# Swapping side chains on a nanobody against a bacterial protein-tyrosine phosphatase

The target is a bacterial protein-tyrosine phosphatase: MHRPNLLVICGKNKRRSRTAEYIFKNDHRFNIRSAGLSPQSNRKISEGDLNWADVTLVMENDHRSKIRKLYSHLDLPAIEVLDIPDEYEFMDEELIEILTAKINTLLEIHFNA

The starting nanobody, numbered sequentially along its chain, is: DVQLVESGGGLVQAGGSLRLSCAASGFTVGDYLMYWGRQAPGKGREWVSDIEPKSGNTYYASSVKGRFTISRDNAKNTLYLQMNNLKPEDTALYYCVKVSSFLGPPIEQVWGQGTQVTVSS

Structure prediction before any mutation:
């Protein structure tokens, strides 16, 4: 049995996806990486990230559409939309609660975690 | 047991510099995600900069990138924010935060009381 690989994506990898990575980085149930879609991202998404991921989480429907368009040549992992708007600061307490609840639910659905 | 005490704030003219310190006790600063936030009068809290545990990678809000530098001194157990080319819009209460994330339970954030920075035009 191996730990599932979780890739979390937002626009610029500054607030939403970095928050997700940090609140789960020491969680032994899975491995986590974060990245952004924009060229201005702290860490820009790569084909290597998509090939590594067992499940990809994005914040908005537009993010999923962009990944499918840009990487249509890959056998993409499942892409789940968390539906979290770009309204939160890094480590915002409400953002942490939303991310925790949504990610834990998705882990149960995908991996019985 | 965990305490964060900020200092180094004050009144400074636009274009000036200040260095904020956050003296930590009860834990080792290098082992945790630490960040500076600020809150201007009548506004919500704003993340300013953070420094990752161990690696020491740093990140900045767009409004301060290139002007502010976060750092830490593990021997002194102190977090710093060097603020250069200060602007009136940087006027705020500045506070440091320790983030505790162990094995994925509820995230605990411990806040300092803050140090006031006032930038006059």

All structures and binding outcomes here are computed predictions, with no measurements behind them.

## CDR1 and CDR2

L33V, in the binder's CDR1, weakens predicted binding relative to the starting design. L33 rests against the target's Y22, F90 and M91, a largely hydrophobic patch. With valine, the binder has no reliable placement on the target. Valine is also nonpolar but shorter, so it may simply fail to reach.

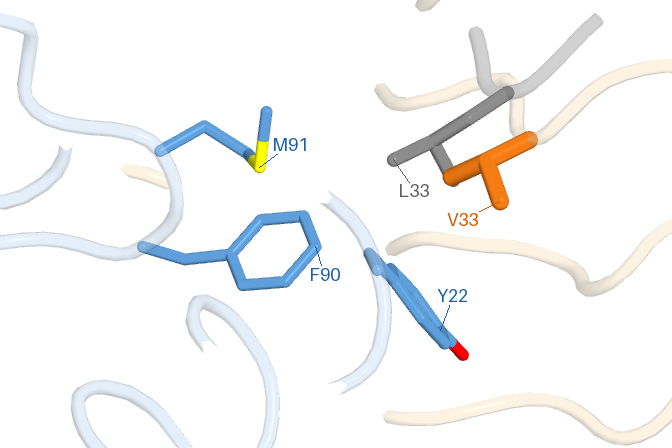
L33V beside target Y22, F90 and M91, with the old side chain gray, the new one orange and target residues blue. These views use one predicted model apiece and draw its polar contacts as dashes; the text follows the consensus of the predictions, so the two can differ.

After E52W, in CDR2, predicted binding deteriorates. The glutamate lies against target Y22 and hydrogen-bonds to it. The variant's position is uncertain, but a bulky indole probably cannot reproduce that polar contact.

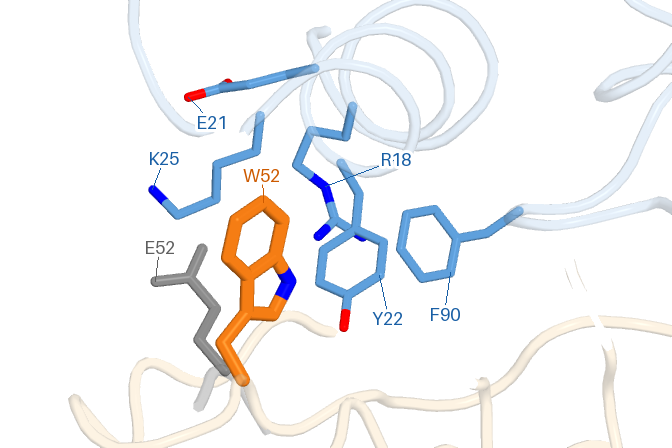
E52W among target R18, E21, Y22, K25 and F90.

Following E52I, the target is expected to be bound far worse than by the starting design. Again, no dependable complex emerges. Isoleucine is smaller than tryptophan, so bulk alone is an unlikely explanation. Neither side chain can accept a hydrogen bond from target Y22, which may be their shared problem.

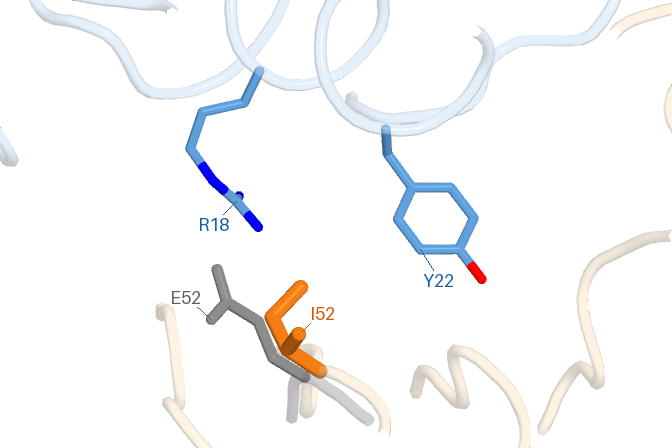
E52I beside target R18 and Y22.

D50F, also in CDR2, sharply reduces predicted binding. D50 forms a salt bridge with target R18 while touching target F90. Phenylalanine might seem a good neighbor for that ring, yet the variant cannot be placed reliably. It probably leaves the arginine without a charge partner and may crowd the site.

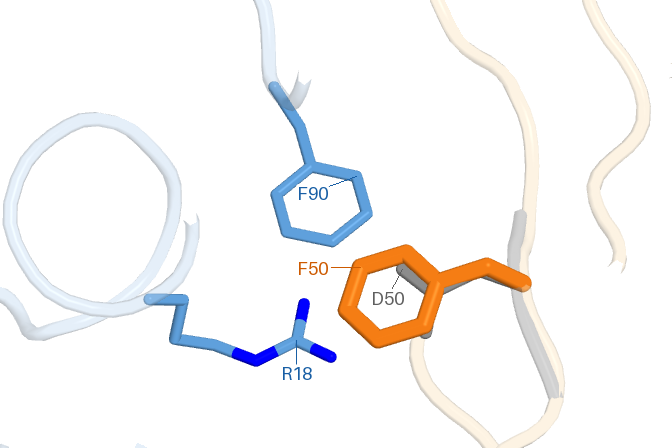
D50F overlaid on the earlier design's pose, with target R18 and F90.

## Around target M91

With Q109E, in CDR3, modelled binding deteriorates greatly. Q109 hydrogen-bonds to the backbone of target M91, whereas the variant has no well-defined binding position. Glutamate has nearly the same shape as glutamine, but it is charged and lacks the amide NH2. This suggests that the site needs a neutral hydrogen-bond donor.

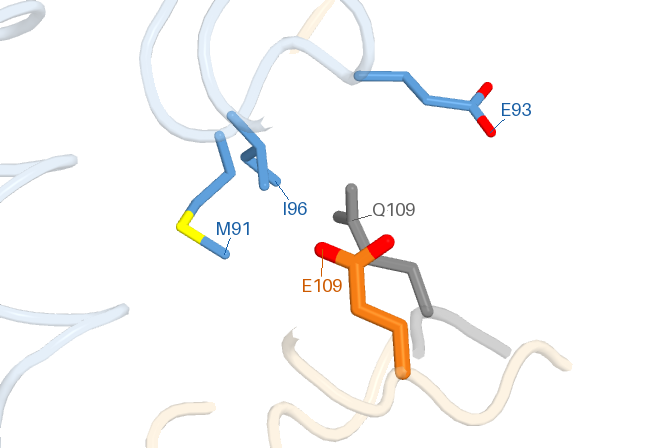
Q109E near target M91, E93 and I96.

Following Y35M, in CDR1, the nanobody is predicted to bind worse than the starting design, which remains the best design so far. Y35 lies against target M91, and without it the complex is uncertain. A flexible methionine may be a poor substitute for the ring's broad, rigid surface.

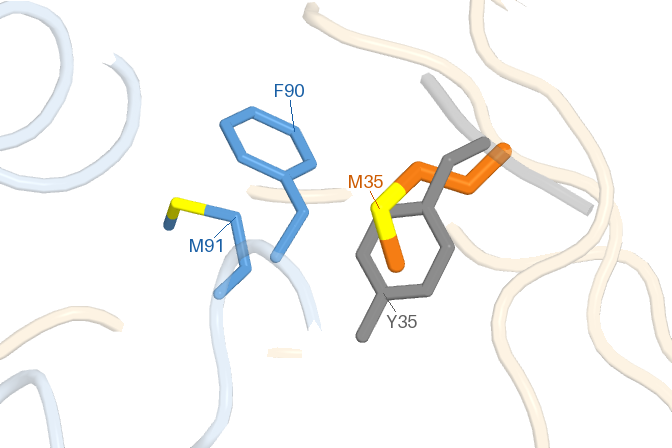
Y35M beside target F90 and M91.

## The middle of CDR3

F102L leaves predicted binding about the same. F102 has no consistent contact with the target, and leucine only grazes target N26. A side chain so little involved plausibly has little to gain or lose. The swap is not kept.

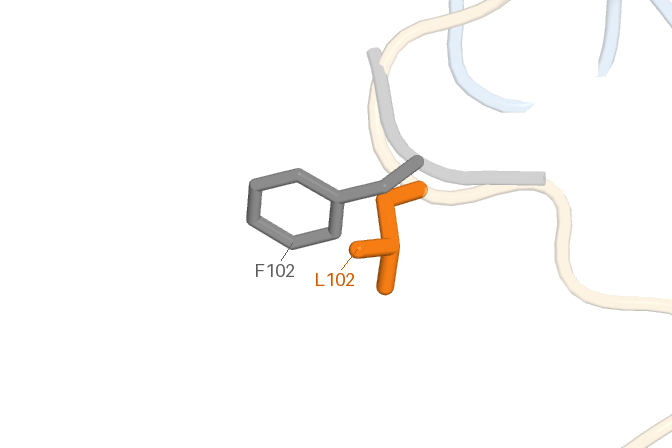
F102L, with no target residue close enough to be drawn.

After S101N, predicted binding improves. Serine only brushes target Y22 and N26. Asparagine settles against Y22 and hydrogen-bonds to the target backbone at Y22 and I23, while its own backbone bonds to N26. The longer amide seems to reach polar groups near the end of a target helix that serine cannot. Elsewhere, binder V99 gains contact with target Y22, and binder W47 loses its packing against target E89. S101N is carried forward.

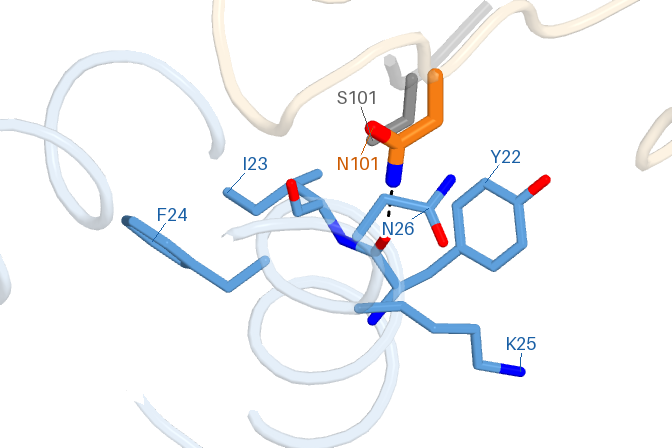
S101N alongside target Y22, I23, F24, K25 and N26.

Following N101Y, the target is expected to be bound far worse than by the best design so far. Tyrosine leans against target Y22 and K25 but makes none of asparagine's hydrogen bonds. Binder E52 picks up packing and a hydrogen bond with Y22, while binder V99 loses touch with it. The framework also loses hydrogen bonds, from W47 to target E89 and from S62 to target K14. Aromatic contact apparently cannot replace a precise polar fit, and N101 stays.

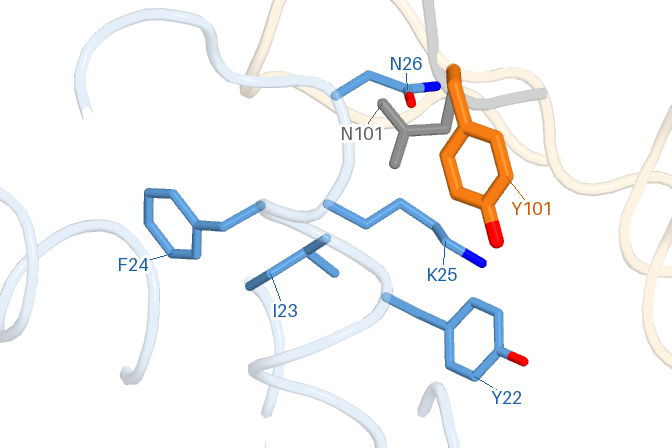
N101Y alongside target Y22, I23, F24, K25 and N26.

L103E improves predicted binding over the best design so far. Both leucine and glutamate merely skim the target loop of N26, D27 and H28, so the contacts do not explain the gain. A charged side chain may simply suit a position that makes so little contact. E103 is kept alongside N101.

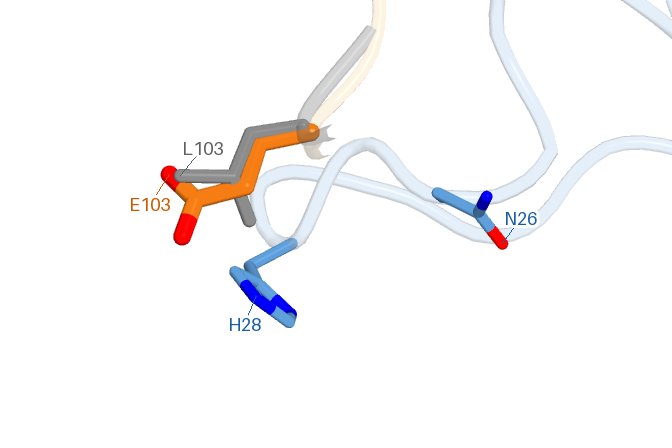
L103E near target N26 and H28.

## Opposite target R18 and M91

With D50A, in CDR2, computed binding falls steeply. Alanine cannot form the salt bridge to target R18 and offers target F90 less surface, and the binder finds no trustworthy position. Since a small replacement and a large one both fare badly, the missing carboxylate is a better common explanation than crowding.

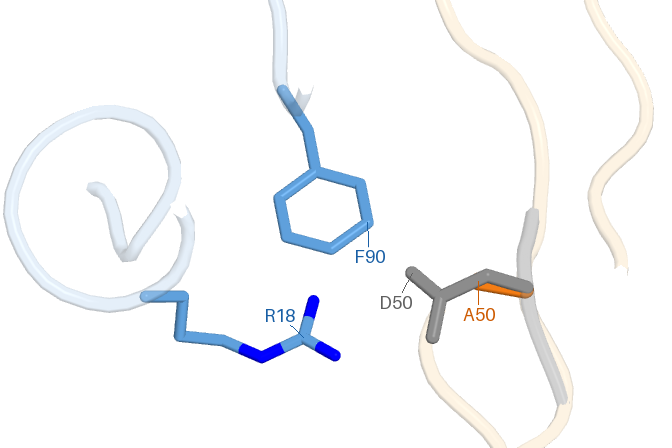
D50A overlaid on the earlier design's pose, with target R18 and F90.

Following Q109D, in CDR3, the nanobody is predicted to bind far worse. In the best design so far, Q109 both touches target M91 and hydrogen-bonds to its backbone. With aspartate, the arrangement of the complex is unresolved. Both acidic replacements lack glutamine's donor group, and repulsion from nearby target E93 could add to the cost.

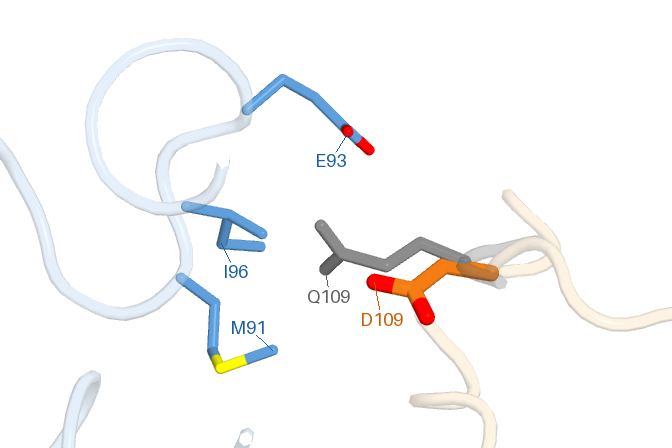
Q109D overlaid on the earlier design's pose, with target M91, E93 and I96.

Y59V, in CDR2, strengthens predicted binding. Valine meets the same target residues as tyrosine, R18 and N42. The gains appear in the binder's framework, where W47 now touches target K14 and the backbone of Y60 hydrogen-bonds to it. Removing the large ring may let these surfaces sit closer, which is a reason to look beyond the swapped residue. V59 joins N101 and E103.

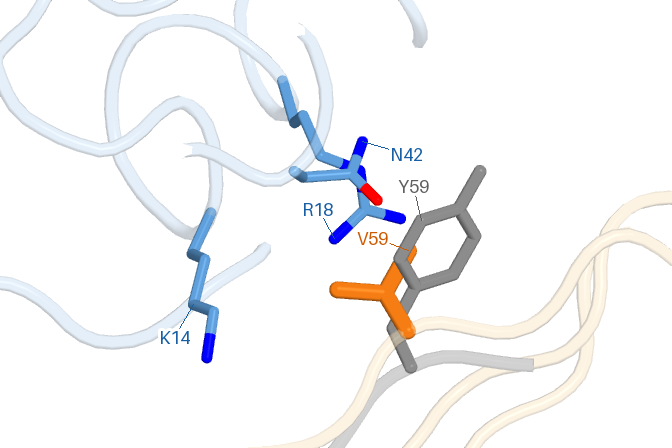
Y59V with target K14, R18 and N42.

## Facing target Y22 and I23

After I107K, in CDR3, predicted binding deteriorates severely. Isoleucine makes a nonpolar contact with target I23, whereas lysine finds no lasting partner. Binder N101 also loses its hydrogen bond to the backbone of target Y22. A charged, flexible chain probably fits this hydrophobic spot poorly.

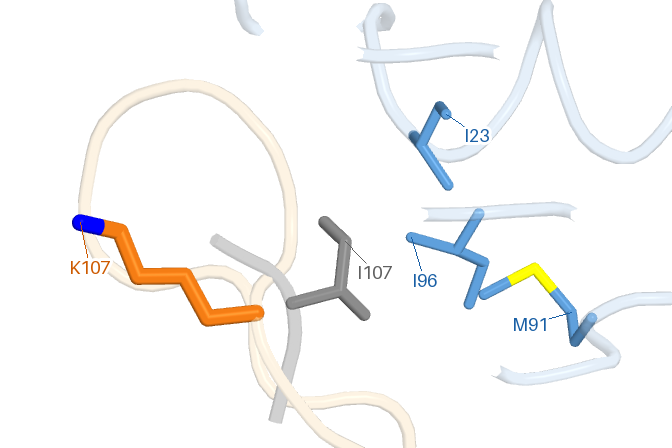
I107K near target I23, M91 and I96.

Following I107M, the target is expected to be bound much more weakly than by the best design so far. Methionine keeps the contact with target I23 and reaches target M91 as well. However, binder N101 again loses its bond to the Y22 backbone, and binder W47 parts from target R15. Hydrophobicity alone seems insufficient: isoleucine's compact, branched shape may hold CDR3 where N101 needs it.

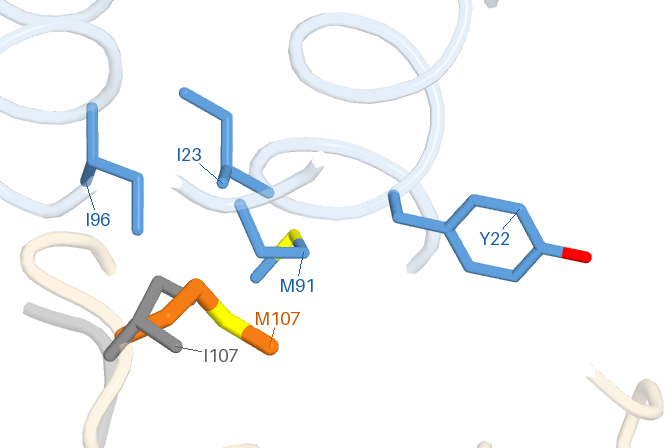
I107M among target Y22, I23, M91 and I96.

L33N, in CDR1, greatly weakens predicted binding. Leucine here touches target Y22 and F90. Asparagine keeps Y22 but trades F90 for contact and a hydrogen bond with target K25. Binder Y35 and D50 now meet Y22, and the backbone of binder R45 bonds to target E89. Meanwhile, binder W47 loses its backbone bond to E89 and its contacts with target K14 and R15. The new contacts probably reflect a shifted, poorer fit.

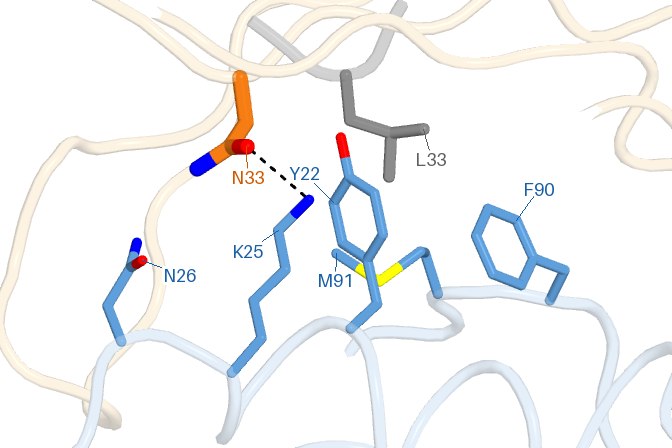
L33N among target Y22, K25, N26, F90 and M91.

## The whole interface

The best design overall carries Y59V, S101N and L103E. Its interface is modelled with confidence, and it is predicted to bind far better than the starting design.

Its sequence is: DVQLVESGGGLVQAGGSLRLSCAASGFTVGDYLMYWGRQAPGKGREWVSDIEPKSGNTVYASSVKGRFTISRDNAKNTLYLQMNNLKPEDTALYYCVKVSNFEGPPIEQVWGQGTQVTVSS

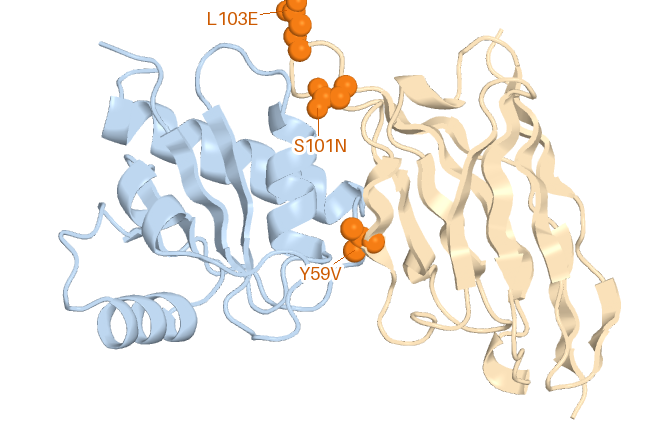
The final complex, with the target pale blue, the binder pale orange and the side chains changed by Y59V, S101N and L103E as orange spheres.

The predictions favor a binder that covers the target's Y22, I23, F90 and M91 with closely fitting side chains: leucine at 33, tyrosine at 35 and isoleucine at 107. Around these, they favor specific polar partners: D50 for the charge of target R18, N101 for the target backbone at Y22 and I23, and the neutral amide of Q109 for the backbone of target M91.

They also favor the smaller valine over tyrosine at 59, with framework W47, Y60 and S62 engaging target K14. Glutamate is preferred over leucine at 103, while 102 accepts phenylalanine or leucine. Glutamate beats both hydrophobic residues tried at 52, although its bond to target Y22 is not a steady feature of the final complex.

The swaps to avoid, on these predictions, are those that remove the charge at 50, put an acid at 109, place a bulky ring at 101, take away the ring at 35, make 33 shorter or polar, or put a long, flexible chain at 107.